Biochemist: The target is a BrnT family toxin from the Microgenomates group: MTRIEINNLVWNDWNVEHVKKHGLTKRIIENAILNIKAFRYGYRARIVLICEFKGNFISIVVDRKTEGKYYIVTARSADRKERKLTI

The starting antibody Fv, with its heavy chain (HC) and light chain (LC) each numbered sequentially: VH: QVQLQQPGAELVMPGASVKLSCKASGYTFTDYDMHWVKQRPGEGLEWIGEILTKTDIINDNQKFKGKATLTVDKSSSTAYMQLSSLTSEDSAVYYCARYNSFIVDGDRMDYWGQGTSVTVSS VL: DIQMTQSPSSLSASLGGKVTITCKASQDVRNYLAWYQHKPGKGPRLLIHYASRLQPGIPSRFSGSGSGRDYSFSISNLEPVDIATYYCLQGYSTFTFGAGTKLELK

Predicted starting complex, target first:
Amino acid sequence: MTRIEINNLVWNDWNVEHVKKHGLTKRIIENAILNIKAFRYGYRARIVLICEFKGNFISIVVDRKTEGKYYIVTARSADRKERKLTI
Amino acid sequence: QVQLQQPGAELVMPGASVKLSCKASGYTFTDYDMHWVKQRPGEGLEWIGEILTKTDIINDNQKFKGKATLTVDKSSSTAYMQLSSLTSEDSAVYYCARYNSFIVDGDRMDYWGQGTSVTVSS
Amino acid sequence: DIQMTQSPSSLSASLGGKVTITCKASQDVRNYLAWYQHKPGKGPRLLIHYASRLQPGIPSRFSGSGSGRDYSFSISNLEPVDIATYYCLQGYSTFTFGAGTKLELK
């Protein structure tokens, strides 16, 4: 997986508010997801994307949906283990 | 009531630095991000950048890279912008603005400070 | 970077009249477009966000519309308190203000 189109991201008031708890916004996440540095598969249909935005690493968890859509499950600043995946 | 308090004026020497403050009250500081905006005399508004107050992530206007440094002090609910290597081009009013992003497509700068007038003496 | 072309740069209109201001973006800004009123000595005041959403507390004589690259802002039933400079702001990836429109009453 090398790229995700912003138009294929699924947002609602629930996940917008959820990522804000982690100090992130829809706009910042959409910019970060254009620069994927590493990824791994998570539980079920989830993918963890390690993205870079303006020198910051952001961990974005998406659920794969039908028709190439991706639901934003959560996002947060990447931890040290996640940042090491980008090397 | 939401307030963003800025000092009214700063007089500074060319080549020096100045650190502008924006003290927030009436809301939870880390729930909202902070933006900075410049206006030179007789000119329009210009976006400098934003800082995500919970994470310290900065998204700035490339024009101000190396000129403006954005920081926050969570314990005092205060945002700061440091302007370095001051020239006459930096003489302007500088505003801070709170960014509301809680609702899908509801993003906006909903509250503004009154601005700090910076004068770089020659 | 996204450029914003705001028109006109200034205008004069009569009390009770209607004015329209436009902003054109250099690319699609997906309705991340706001309108601000700015009076000397005060911070800017948000009027409209997301192209057409009126901020709470703002009179309904202010309106916005548009999509894609093309956005419009109108004030109907003009009052003396509407003398100000008006700015559009795009907020799609970064933030860019239009150059502003100075409104005067005849």

Structural biologist: All the structures and outcomes here are computed predictions, and none has been tested experimentally.

Biochemist: What happens to affinity when HC Glu50Asp and HC Tyr99Arg are introduced together?

Structural biologist: Predicted affinity falls sharply, and the complex cannot be modelled reliably. HC Glu50, in CDR-H2, forms a salt bridge with target Arg27, which HC Tyr99 in CDR-H3 grazes. Shortening the acid or adding a nearby positive charge could each be responsible.

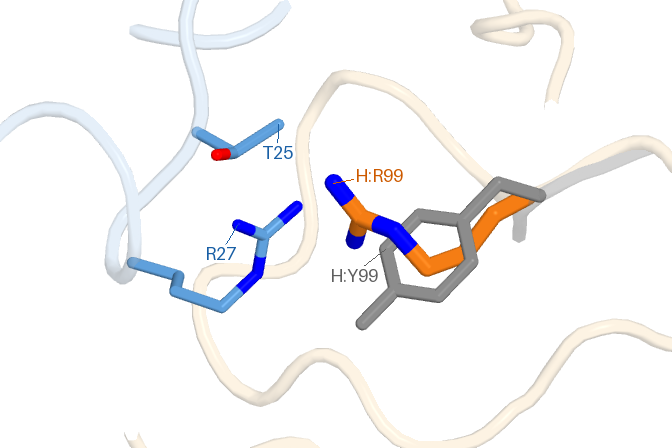
HC Tyr99Arg overlaid on the parent pose near target Thr25 and Arg27, with the old side chain gray, the new one orange and target residues blue. Dashes in these pictures mark polar contacts in a single prediction; some don't hold up in repeat predictions, and the text doesn't count them.

Biochemist: Up, down or flat: binding after LC Tyr32Phe?

Structural biologist: Far down in the prediction, with no dependable binding mode. This CDR-L1 tyrosine hydrogen-bonds to target Lys26. Phenylalanine keeps the ring but lacks the hydroxyl, which suggests that the polar tip matters.

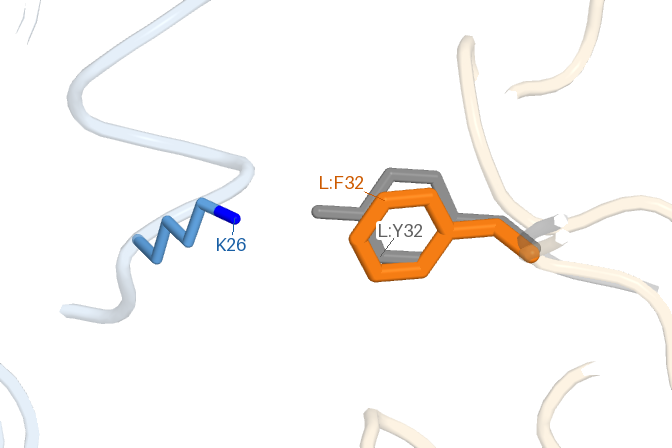
LC Tyr32Phe overlaid on the parent pose beside target Lys26.

Biochemist: Does the LC Arg30Tyr variant hold onto the target as well as before?

Structural biologist: No, it is predicted to hold on much less well, and its placement is uncertain. LC Arg30, also in CDR-L1, hydrogen-bonds to target Asn7. A rigid ring probably cannot reproduce arginine's flexible reach.

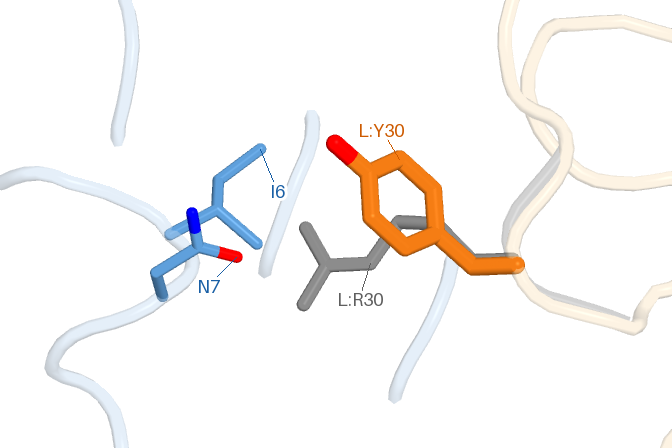
LC Arg30Tyr overlaid on the parent pose near target Ile6 and Asn7.

Biochemist: With HC Thr55Ser and LC Ser93Thr, should we expect the binder to improve?

Structural biologist: Yes, improvement is expected. In CDR-H2, HC Ser55 keeps threonine's packing against target Gly23 and adds a hydrogen bond to its backbone. In CDR-L3, LC Thr93 trades a backbone hydrogen bond with target Arg27 for packing and hydrogen bonding with target Asn31. HC Val104 also gains contact with target Trp11, and LC Tyr92 with target Arg27. Neither mutation can take sole credit, and both enter the parent sequence.

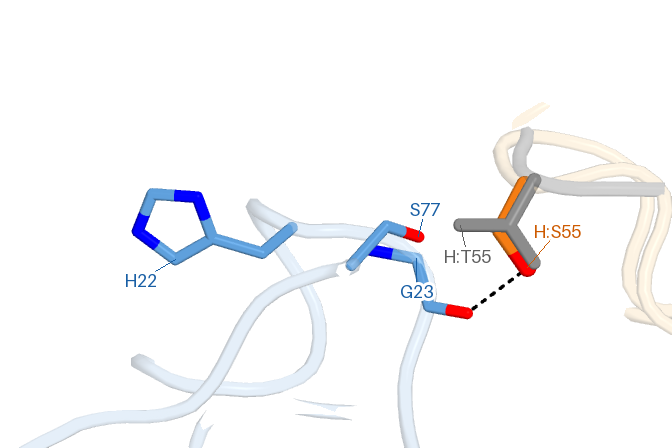
HC Thr55Ser beside target His22, Gly23 and Ser77.

Biochemist: What is the impact of HC Tyr99Pro on binding strength?

Structural biologist: Predicted binding strength decreases greatly, leaving no trustworthy structure. The tyrosine only brushes target Arg27, so lost contact seems an incomplete explanation. Its ring may support CDR-H3, and proline would also constrain the backbone.

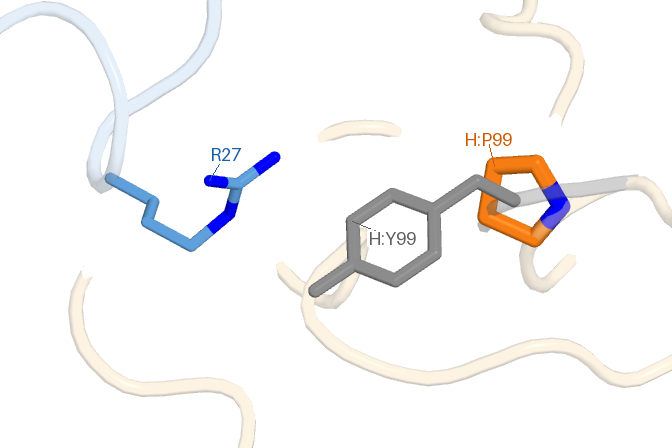
HC Tyr99Pro overlaid on the parent pose near target Arg27.

Biochemist: What happens to affinity with HC Lys54Tyr plus LC Phe95Asp?

Structural biologist: It is predicted to drop steeply, with no convincing fit. HC Lys54 in CDR-H2 hydrogen-bonds to the backbone of target Lys21 and rests against target Gly23. LC Phe95 in CDR-L3 lies against target Arg27. Losing either the lysine's amine or the nonpolar ring might hurt, but their effects cannot be separated.

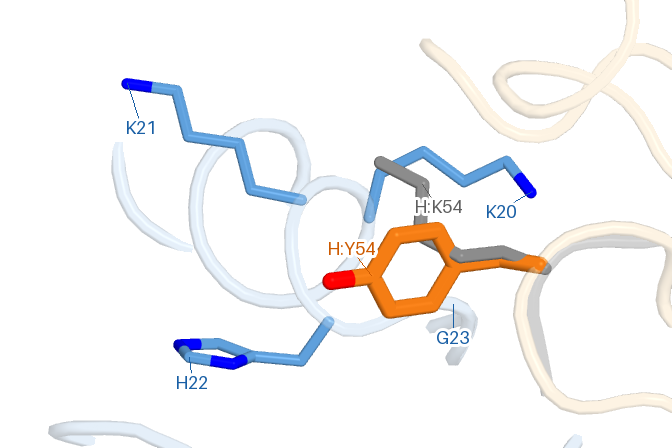
HC Lys54Tyr overlaid on the parent pose beside target Lys20, Lys21, His22 and Gly23.

Biochemist: Is binding up, down or flat after HC Ser101Tyr?

Structural biologist: Down a long way in the model, which finds no reliable arrangement. This small CDR-H3 residue sits against target Thr25, where there is probably too little room for a ring.

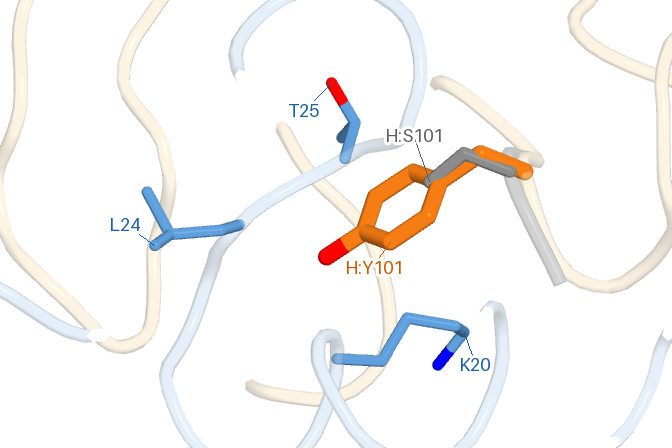
HC Ser101Tyr near target Lys20, Leu24 and Thr25.

Biochemist: Does the HC Ile103Ser variant hold on as well as its parent?

Structural biologist: Yes, and it is predicted to do better. The CDR-H3 isoleucine packs against target Asp13, whereas serine only skims target Asp13 and Val16. HC Val104 also loses its packing there, so the contacts don't explain the gain. Perhaps a small polar group is more comfortable beside an acid. HC Ser103 joins the parent sequence.

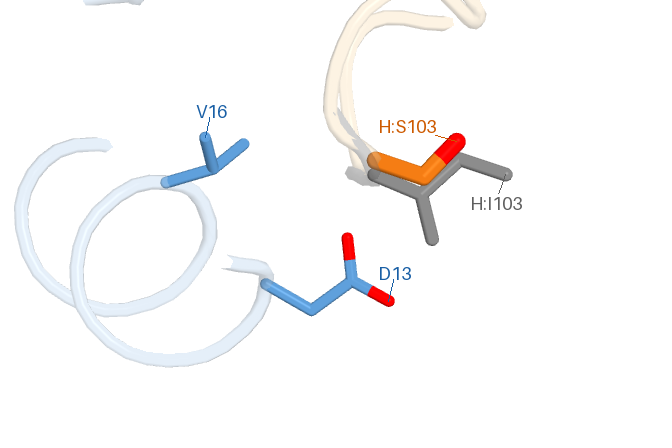
HC Ile103Ser near target Asp13 and Val16.

Biochemist: Should we expect improvement from HC Tyr32Glu with HC Ser55Tyr?

Structural biologist: No, expect a large decline, with no well-defined complex. HC Tyr32 in CDR-H1 has only glancing contact with target Lys20, while HC Ser55 nestles against target Gly23 and bonds to its backbone. Crowding by the new tyrosine is plausible, though the glutamate may contribute too.

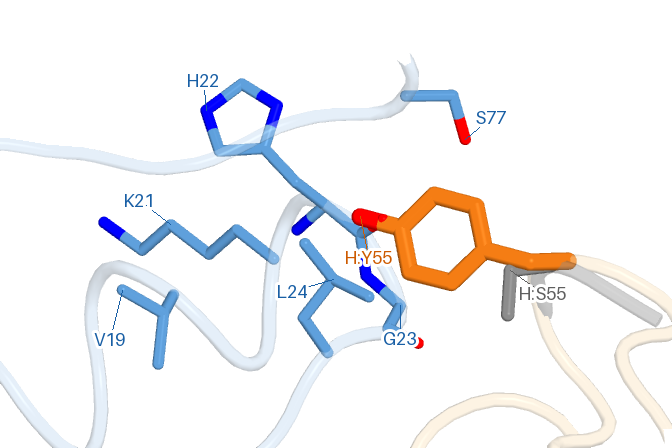
HC Ser55Tyr overlaid on the parent pose near target Val19, Lys21, His22, Gly23, Leu24 and Ser77.

Biochemist: How does LC Arg30Gln affect binding strength?

Structural biologist: Predicted strength decreases. In the current parent, the arginine packs against target Ile6 and hydrogen-bonds to target Asn7, which glutamine hardly reaches. HC Asp33 also loses its salt bridge to target Lys20, and HC Lys54 its bond to the target Lys21 backbone. Taken with the tyrosine variant, this suggests that arginine's length or charge matters.

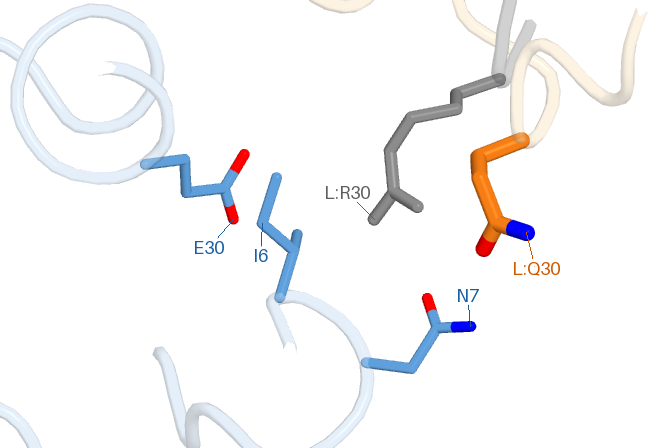
LC Arg30Gln near target Ile6, Asn7 and Glu30.

Biochemist: What happens to affinity when HC Tyr99Glu is introduced?

Structural biologist: Computed affinity falls heavily, and the binding mode becomes uncertain. An acid might seem a better partner for target Arg27 than a tyrosine that scarcely meets it. Yet every variant that removes this ring fares badly, which is consistent with a structural role.

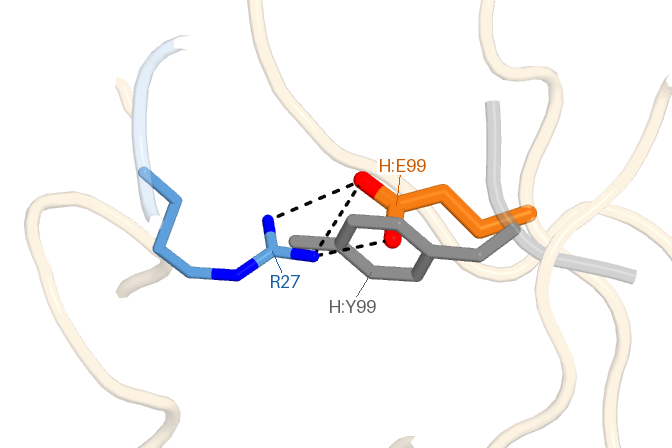
HC Tyr99Glu beside target Arg27.

Biochemist: Up, down or flat for HC Lys54Arg together with LC Tyr32Phe?

Structural biologist: Far down, by prediction. HC Arg54 preserves the lysine's contacts with target Lys21 and Gly23, but LC Phe32 loses the hydrogen bond to target Lys26. The salt bridge from HC Asp105 to that lysine also disappears, as does LC Tyr92's packing against target Ile6. Since LC Tyr32Phe was damaging alone, it is the likelier cause.

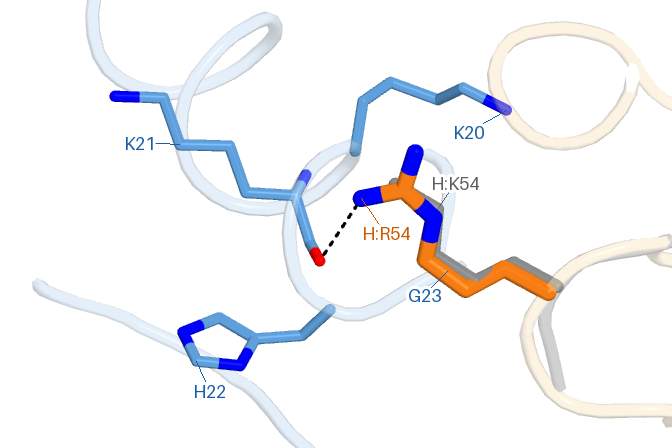
HC Lys54Arg beside target Lys20, Lys21, His22 and Gly23.

Biochemist: Does the LC Phe95Ile variant keep its hold on the target?

Structural biologist: Yes, and its predicted hold is stronger. Isoleucine still packs against target Arg27, and its smaller size may let the interface resettle. HC Asn59 gains packing against target Ile28, and framework residue HC Asp60 gains a salt bridge and a backbone hydrogen bond with target Lys54. In exchange, HC Ser101 loses its contacts with target Lys20 and Thr25, and HC Asp105 its salt bridge to target Lys26. LC Ile95 is carried forward.

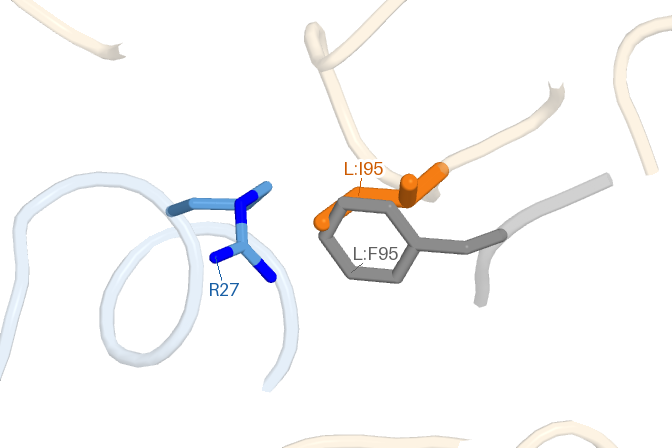
LC Phe95Ile beside target Arg27.

Biochemist: If we introduce HC Asp33Glu, should the binder improve?

Structural biologist: Yes, a gain is expected. This CDR-H1 acid keeps its salt bridge to target Lys20 and now packs against target Thr25, probably thanks to the extra methylene. HC Leu52 also meets that threonine, and HC Ser101 regains its hydrogen bond to target Lys20. This becomes the parent sequence.

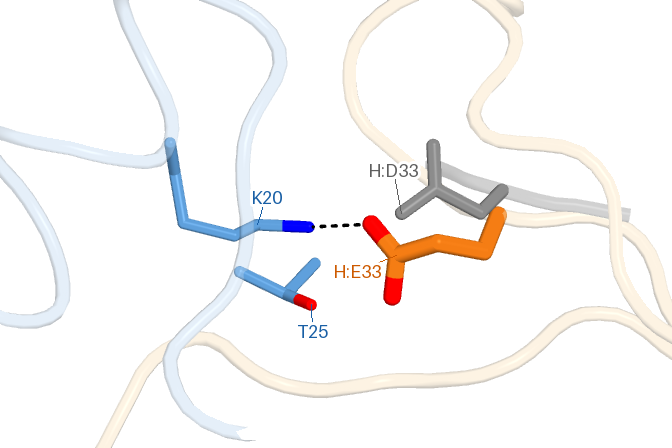
HC Asp33Glu beside target Lys20 and Thr25.

Biochemist: What does LC Thr94Asp do to binding strength?

Structural biologist: Predicted strength is essentially unaffected. The CDR-L3 threonine is at the fringe of target Arg27, and aspartate finds no lasting partner. LC Tyr92 gains packing against target Ile6, while HC Tyr99 loses the hydrogen bond and packing it now has with target Arg27, and HC Asp107 loses its salt bridge there. The contacts don't explain why this evens out. The parent sequence keeps threonine.

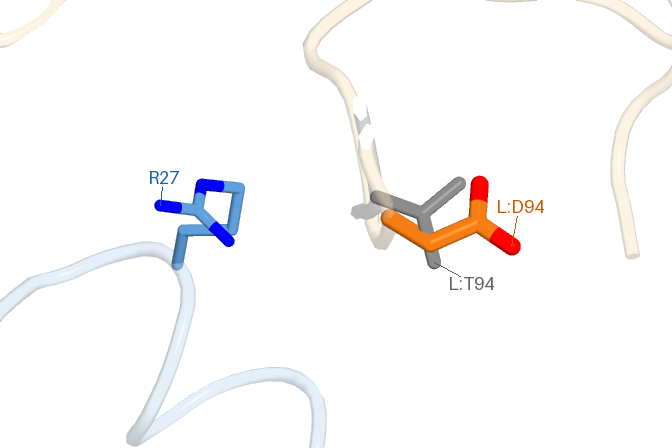
LC Thr94Asp near target Arg27.

Biochemist: Which design is best overall?

Structural biologist: The one combining HC Asp33Glu, HC Thr55Ser, HC Ile103Ser, LC Ser93Thr and LC Phe95Ile. Its interface is modelled with confidence, and it is predicted to bind far better than the starting Fv: VH: QVQLQQPGAELVMPGASVKLSCKASGYTFTDYEMHWVKQRPGEGLEWIGEILTKSDIINDNQKFKGKATLTVDKSSSTAYMQLSSLTSEDSAVYYCARYNSFSVDGDRMDYWGQGTSVTVSS VL: DIQMTQSPSSLSASLGGKVTITCKASQDVRNYLAWYQHKPGKGPRLLIHYASRLQPGIPSRFSGSGSGRDYSFSISNLEPVDIATYYCLQGYTTITFGAGTKLELK

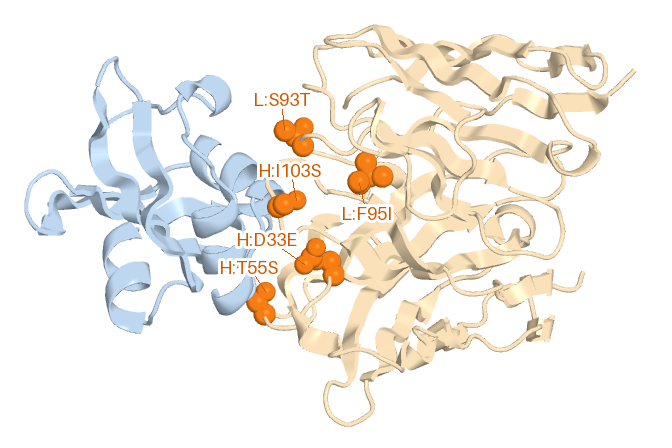
The final complex, with the target pale blue, the binder pale orange and the side chains that differ from the start shown as orange spheres.

Biochemist: So what does this target want from a binder?

Structural biologist: The predictions favor well-placed partners for its basic residues. Target Lys20 pairs with HC Glu33, whose length suits it better than aspartate's. Target Arg27 meets the acids HC Glu50 and HC Asp107, the ring of HC Tyr99 and nonpolar LC Ile95. Target Lys26 appears to need the hydroxyl of LC Tyr32, and target Lys54 pairs with HC Asp60.

Around these, the models favor long, basic LC Arg30 at target Asn7, and small polar residues at HC 55, 101 and 103. HC Lys54 and LC Thr93 add hydrogen bonds to target Lys21 and Asn31. HC Leu52 and HC Ile57 cover the nonpolar surface around target Leu24, Ile28 and Phe53, and HC Val104 packs against target Trp11.

They disfavor replacing HC Tyr99, LC Arg30 or LC Tyr32, and adding bulk at HC 101 or, less certainly, HC 55. Simply putting another acid near target Arg27 brings no predicted benefit.